Side-chain replacements in a nanobody against a DUF4180 protein

The target, a DUF4180 domain-containing protein from Bacteroidota: MQIKAHKVQNKEIAEIVSDEIILKTKDDALDLMGSLYYQGFEKIILHEKDISPSFFDLKSGFAGEVLQKFSNYRMQLAIVGDFEKYTSKALRDFIYECNKGKLVNFVSSVSFAID

The starting binder, a nanobody: EVQLVESGGGLVQPGGSLRLSCAASGRTISSFLVAWYRQAPGKGRELVAGIGVRGLLFYADSVKGRFTISRDNAKNTLYLQMNSLRPEDTAVYYCAAEDLRSTPGERTSRLPLDYWGQGTLVTVSS

Predicted structure:
């Protein structure tokens, strides 16, 4: 796992670059968020391929718990990937609602995640 | 409740070394996020180094390559090995810890760790 830092207009953003799934459980998300938060990052960029598929199964509760912790820490999250491939109405609605805000966003490229 | 007690501070010449210790009691901190912070005179507290709940190490840029954070879970103790000390490292050093799994509520500042020690003074005098 490597951390690629982006500094945009005084905002410290951490892009996580990995060859392996790095978010397998809720505890992995807490570890990553906590360490980056205390290093001064305000936003984390994750790539969809590095996140366990269970995150995108809303019944698992994984996404909800992650979002709650990011909210508590006022930490922003962007997930970069191809979300058009998902057919679940619940997941599509969840992504749509998240994308109305700034806490968690689902975007198609790193350049959109940085904005 | 967790109590943290730092030790190992003192006066050292530039280029010298010190090892700080932080003894924890009350609860084990093996699953906590743990960190060292420092505060120089007239400045705010700043992160020095930390260990995440799964052992992810992180360091401030100003100390990378010179300082090493470690944890001995059997002794419930956090360490900071400080090498190649510089006058700008002069500060009160604080041990801090947080149980991320049970941390309640919304955070209001970037110094949000729940448990803090009293601090130990490190003076690097040229």
């Amino acid at each position: 796992m490597q951390i690629k830092a982006h500094k945009v207009q005084n905002k410290e953003i951490a892009e996580i670059v990995s060859d392996e799934i790095i978010l397998k459980t809720k505890d992995d998300a807490l570890d990553l968020m906590g360490s980056l938060y205390y290093q001064g990052f305000e936003k984390i960029i994750l790539h969809e391929k590095d996140i366990s598929p269970s995150f995108f199964d809303l019944k698992s509760g994984f996404a909800g718990e992650v979002l709650q912790k990011f909210s508590n820490y006022r930490m922003q999250l962007a997930i970069v990937g191809d979300f058009e491939k998902y057919t679940s109405k619940a997941l599509r609605d969840f992504i749509y609602e998240c994308n109305k805000g700034k806490l968690v966003n689902f975007v198609s490229s790193v350049s959109f995640a940085i904005d | 409740e967790v109590q943290l007690v730092e030790s190992g501070g003192g006066l050292v010449q530039p280029g010298g070394s010190l090892r700080l210790s932080c003894a924890a009691s009350g609860r084990t901190i093996s699953s906590f996020l743990v960190a060292w912070y420092r505060q120089a005179p007239g400045k705010g507290r700043e992160l020095v180094a930390g260990i995440g709940v799964r052992g992810l190490l992180f360091y401030a840029d100003s100390v990378k390559g010179r300082f090493t954070i470690s944890r001995d879970n059997a002794k419930n103790t956090l360490y900071l090995q400080m090498n190649s000390l510089r006058p700008e490292d002069t500060a009160v050093y604080y041990c801090a810890a947080e149980d991320l799994r049970s941390t309640p509520g919304e955070r209001t500042s970037r110094l949000p760790l729940d448990y803090w020690g009293q601090g130990t003074l490190v003076t690097v005098s040229s």

The site was largely helical, with acidic Asp27, Asp28 and Asp31, aromatic Tyr37, Tyr38 and Tyr73, and basic Lys69 and Arg74. The binder's CDR2 loop lay against the acidic group, while CDR3 reached the tyrosines and the basic residues. Numbering is sequential along each chain and follows no antibody scheme. All structures and changes in binding were computed, and none was checked by experiment.

Leucine in place of Gly52 appeared, in the prediction, to impair binding, so the starting design remained the current lead. This CDR2 glycine had only grazed target Asp31, and the variant could not be placed reliably. There may have been little room for a side chain.

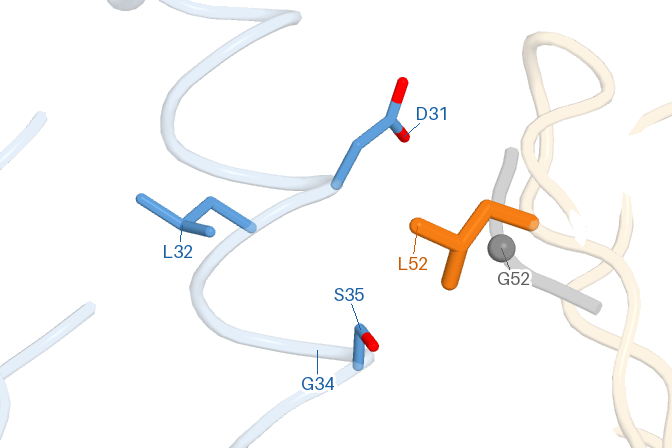
Leucine in place of Gly52, with the old residue gray, the new one orange, and target Asp31, Leu32, Gly34 and Ser35 blue. Here and below, any dashes link polar atoms that lie close in one sampled model; the discussion ignores those that don't recur across predictions.

Tyrosine in place of Ser109 produced tighter predicted binding than the current lead and was carried forward. The CDR3 serine had made a backbone hydrogen bond to target Tyr37, whereas the tyrosine merely brushed target Arg74. Binder Leu111 now bonded to Tyr37 and binder Pro104 settled against target Asn72, while binder Arg107 lost contacts with target Asn72 and Tyr73. The benefit may have come from this rearrangement of the loop.

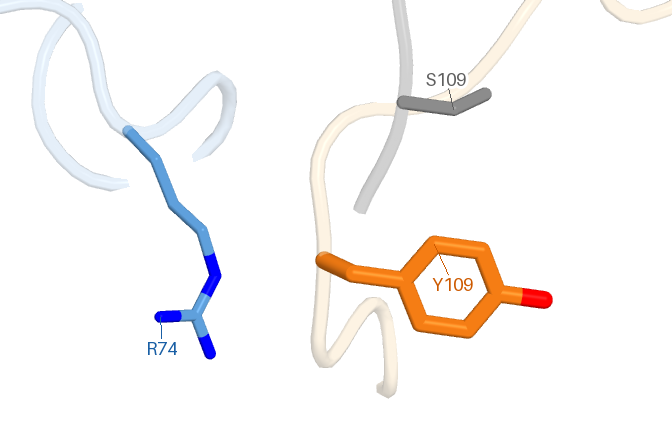
Tyrosine in place of Ser109 near target Arg74, with the old binder laid onto the new pose.

With lysine in place of Thr103, computed affinity was lowered relative to the current lead. The CDR3 threonine had lightly touched target Lys69 and Asn72. Lysine gained a backbone hydrogen bond to Lys69, but binder Ser102 lost its own, and binder Pro104 left Asn72. The disturbance to its neighbours probably outweighed the gains.

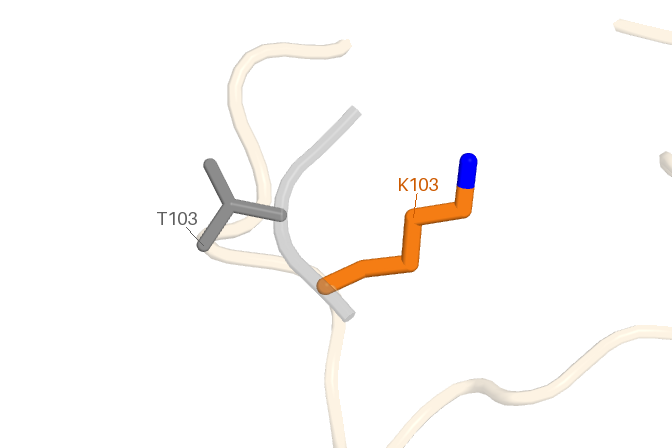
Lysine in place of Thr103, with the old binder laid onto the new pose.

In the case of tryptophan in place of Thr108, affinity was expected to decrease sharply. The threonine, in CDR3, had made only glancing contact with target Arg74, and the variant had no dependable pose. So marginal a contact did not explain the loss.

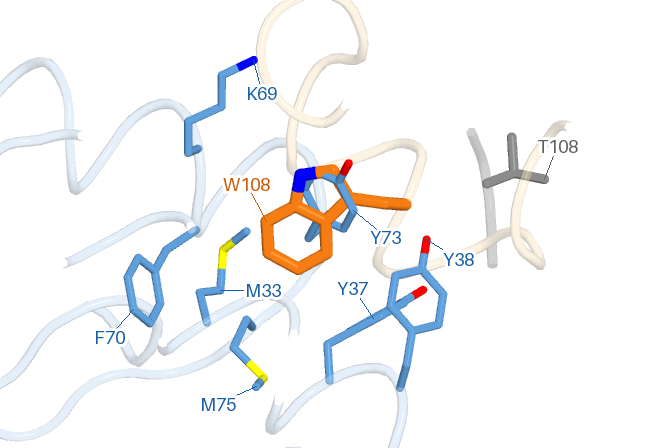
Tryptophan in place of Thr108, laid onto the earlier pose, with target residues including Tyr37, Tyr38 and Tyr73.

When tryptophan was introduced in place of Glu98, the modelled complex was weaker. This CDR3 glutamate had rested against target Tyr38 and hydrogen-bonded to target Tyr73. The variant's position was uncertain, but a bulky indole cannot accept hydrogen bonds as a carboxylate does, which may have mattered beside these tyrosines.

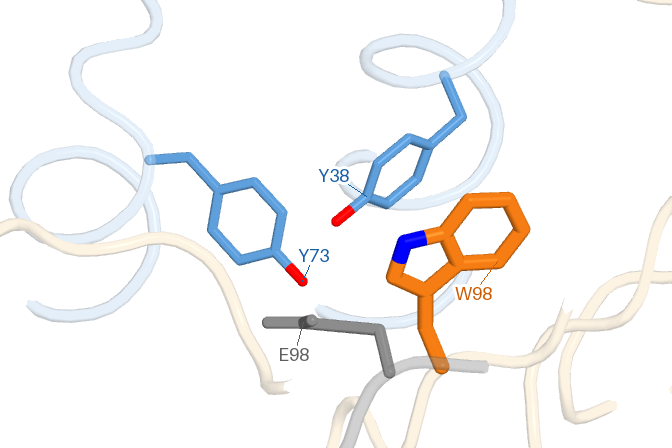
Tryptophan in place of Glu98, with target Tyr38 and Tyr73.

Tyrosine in place of Leu113 appeared to impair predicted binding severely. The CDR3 leucine had packed against target Tyr38, and no trustworthy pose emerged for the variant. A larger ring with a polar tip presumably fitted that spot poorly.

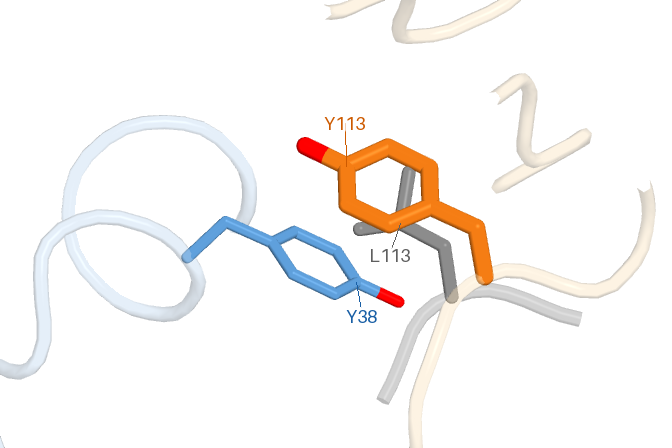
Tyrosine in place of Leu113, with target Tyr38.

Tyrosine in place of Thr108 produced computed binding about equivalent to that of the current lead, and was not kept. A faint contact with target Arg74 gave way to an equally faint one with target Tyr37. The position could therefore hold an aromatic ring, and the tryptophan result was no general rule against large residues.

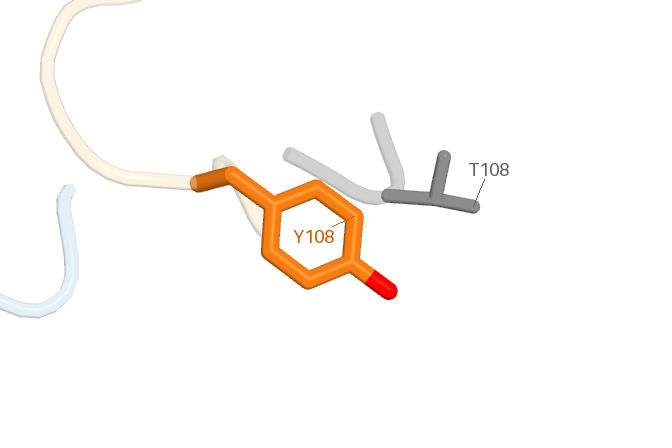
Tyrosine in place of Thr108, with the old binder laid onto the new pose.

Consider lysine in place of Leu56. Relative to the current lead, predicted affinity was greatly lowered. The CDR2 leucine had lain against target Met1, while the variant could not be positioned with confidence. Putting a charge into a nonpolar contact was a plausible cause.

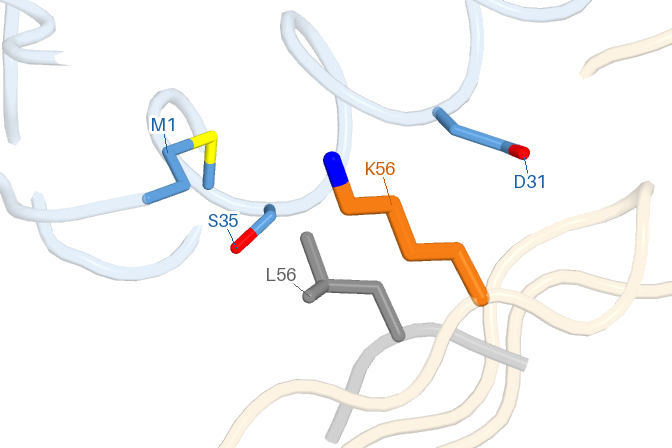
Lysine in place of Leu56, with target Met1, Asp31 and Ser35.

With asparagine in place of Arg110, affinity was expected to decrease. The CDR3 arginine had packed against target Tyr37 and hydrogen-bonded to the target backbone at Tyr37 and Phe41. The new contacts could not be established, but asparagine was probably too short to do both jobs.

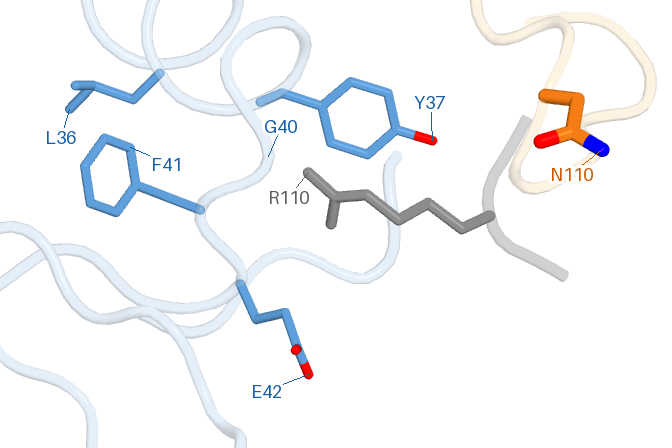
Asparagine in place of Arg110, laid onto the earlier pose, with target residues including Tyr37, Gly40 and Phe41.

When methionine was introduced in place of Leu111, the modelled complex was about as tight as before, and leucine stayed. Both residues made the same backbone hydrogen bond from CDR3 to target Tyr37, which suggested that the side chain mattered little in this exchange.

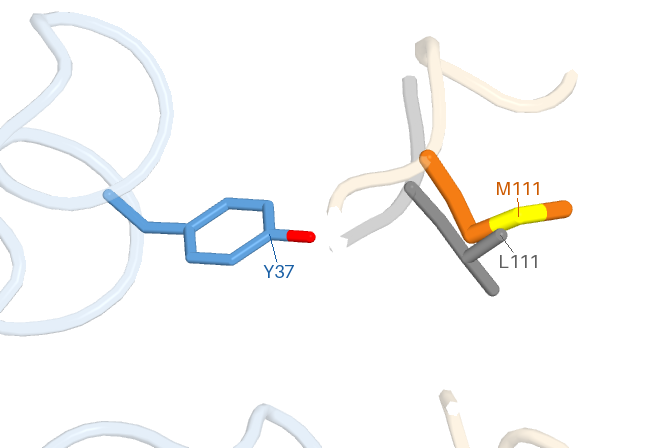
Methionine in place of Leu111, with target Tyr37.

Tryptophan in place of Leu100 appeared, by computation, to impair binding greatly. This CDR3 leucine had nestled against target Gly34 and Tyr73, with a backbone hydrogen bond to target Lys69. The variant found no convincing pose, perhaps because the indole was too large for that space.

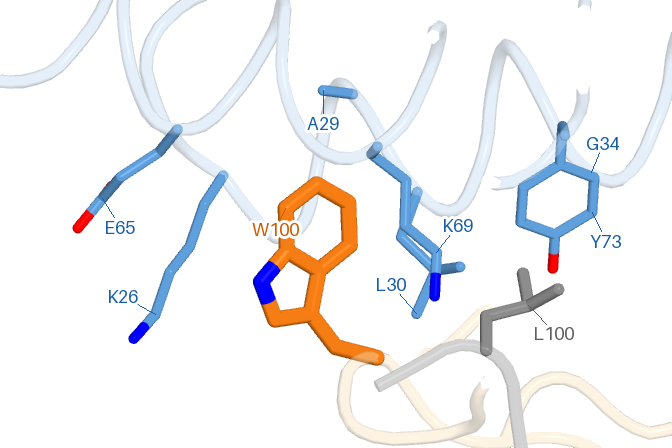
Tryptophan in place of Leu100, with target residues including Leu30, Gly34, Lys69 and Tyr73.

Valine in place of Arg54 produced tighter predicted binding, and this variant became the current lead. The CDR2 arginine had lain along target Asp27, Asp28 and Asp31, forming a salt bridge with Asp28. Valine kept the packing against Asp27 and Asp31 and the backbone hydrogen bond to Asp31. The salt bridge disappeared, as did the bond from binder Glu98 to target Tyr73, so the contacts alone did not explain the gain. Possibly a compact side chain cost less to immobilize and strip of water.

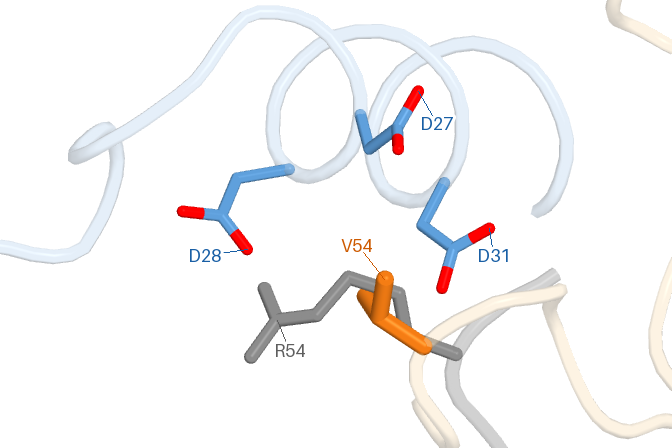
Valine in place of Arg54, with target Asp27, Asp28 and Asp31.

Consider aspartate in place of Pro104. Computed affinity was lowered relative to the current lead. Proline had rested on target Asn72 and Tyr73, whereas aspartate made no lasting contact, although binder Glu98 gained hydrogen bonds to target Tyr38 and Tyr73. The proline ring probably supplied both packing surface and stiffness to CDR3.

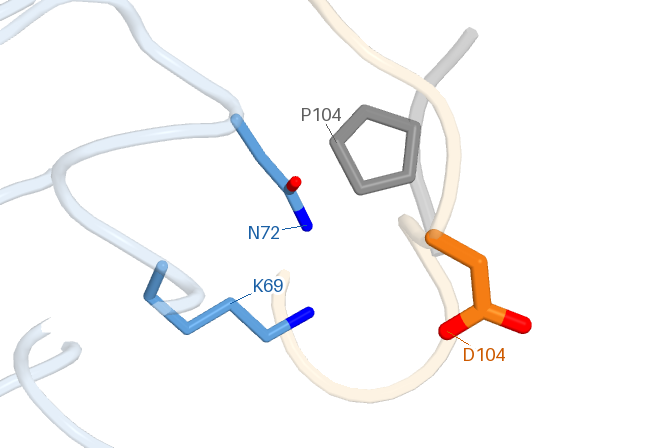
Aspartate in place of Pro104 near target Lys69 and Asn72, with the old binder laid onto the new pose.

With glutamine in place of Ser102, affinity was expected to stay roughly put, and serine was retained. Each residue only skimmed target Lys69, so the longer CDR3 side chain apparently found nothing more to hold.

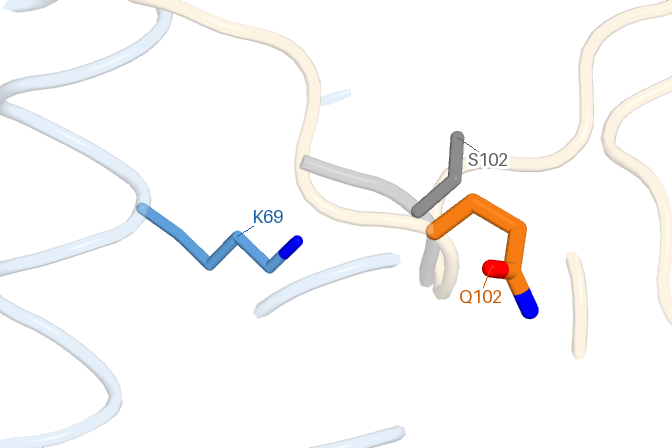
Glutamine in place of Ser102, with target Lys69.

When valine was introduced in place of Leu113, the modelled complex was much weaker. Leucine had again been lying against target Tyr38, and the variant had no reliable placement. Since both smaller valine and larger tyrosine fared badly, this contact seemed to depend on leucine's reach and shape.

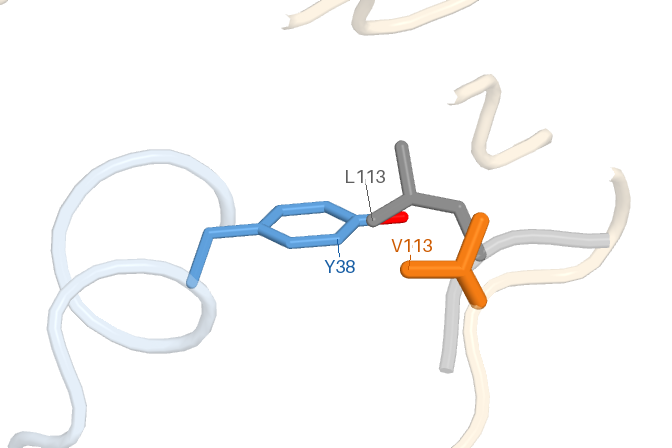
Valine in place of Leu113, with target Tyr38.

Valine in place of Phe58 appeared to impair predicted binding severely. The CDR2 ring had covered target Ser35 and Gln39, while valine met target Tyr38 and Gln39. Some contacts formed elsewhere, but binder Leu56 left target Met1, and binder Arg110 lost its bond to the backbone of target Tyr37. The broad ring may have helped to seat the whole binder.

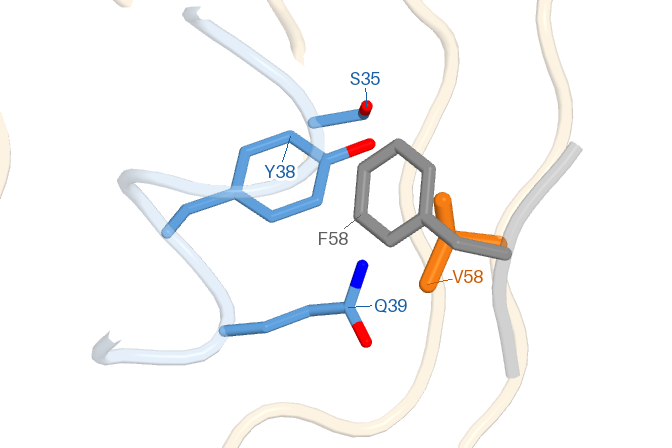
Valine in place of Phe58, with target Ser35, Tyr38 and Gln39.

Glutamine in place of Leu100 produced far looser computed binding than the current lead. The backbone hydrogen bond to target Lys69 survived, but both this residue and binder Pro104 lost their packing against target Tyr73. Together with the tryptophan variant, this suggested a need for a nonpolar side chain of moderate size.

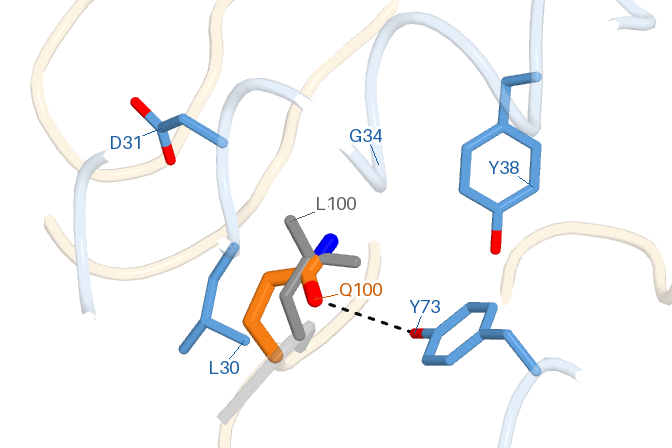
Glutamine in place of Leu100, with target residues including Leu30, Gly34 and Tyr73.

Consider isoleucine in place of Val53. Relative to the current lead, predicted affinity was greatly raised, and the replacement was kept. Both residues made a backbone hydrogen bond from CDR2 to target Asp31, but isoleucine also packed against target Asp27 and Leu30, and binder Glu98 regained its bond to target Tyr73. The extra carbon probably filled space that valine could not reach.

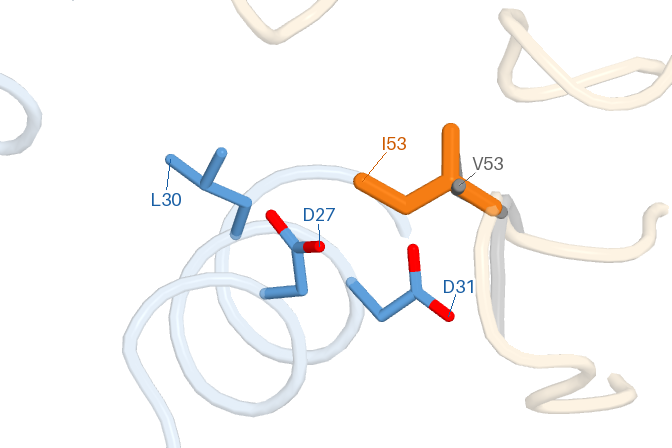
Isoleucine in place of Val53, with target Asp27, Leu30 and Asp31.

The best design overall combined isoleucine in place of Val53, valine in place of Arg54 and tyrosine in place of Ser109. Its interface was modelled with confidence, and it was predicted to bind far better than the start.

Its sequence: EVQLVESGGGLVQPGGSLRLSCAASGRTISSFLVAWYRQAPGKGRELVAGIGIVGLLFYADSVKGRFTISRDNAKNTLYLQMNSLRPEDTAVYYCAAEDLRSTPGERTYRLPLDYWGQGTLVTVSS

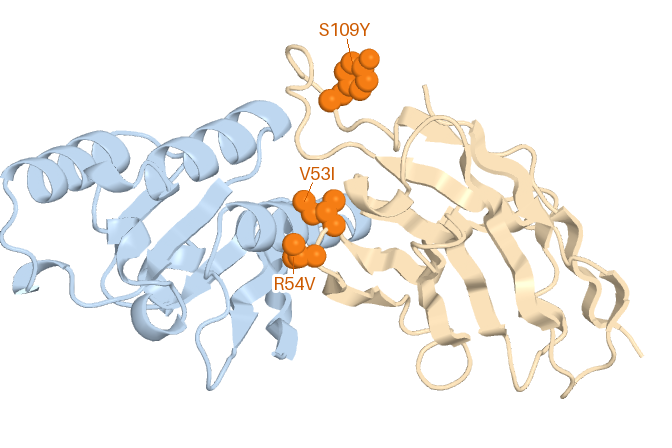
The whole final complex, with the target pale blue, the binder pale orange, and the side chains that differ from the start as orange spheres.

For this target, the predictions favored a nonpolar CDR2, even opposite acidic residues. Binder positions 53 to 56 held target Asp31 through backbone hydrogen bonds, leaving the side chains to pack: isoleucine at 53 against target Asp27 and Leu30, compact valine at 54, and leucine at 56 against target Met1. Nearby, they favored glycine at 52 and a phenylalanine ring at 58 over target Ser35 and Gln39.

In CDR3, they favored glutamate at 98 to bond with target Tyr38 and Tyr73, leucine at 100 against target Leu30 and Gly34, and proline at 104 on target Asn72 and Tyr73. Arginine at 110 reached the target backbone, leucine at 113 fitted target Tyr38, and tyrosine at 109 seemed to help indirectly. Positions 102 and 111 tolerated the replacements tried. The predictions argued against resizing Leu113, shrinking Phe58 or Arg110, making Leu100 bulky or polar, placing tryptophan at 98 or 108, and introducing lysine at 56 or 103 or aspartate at 104.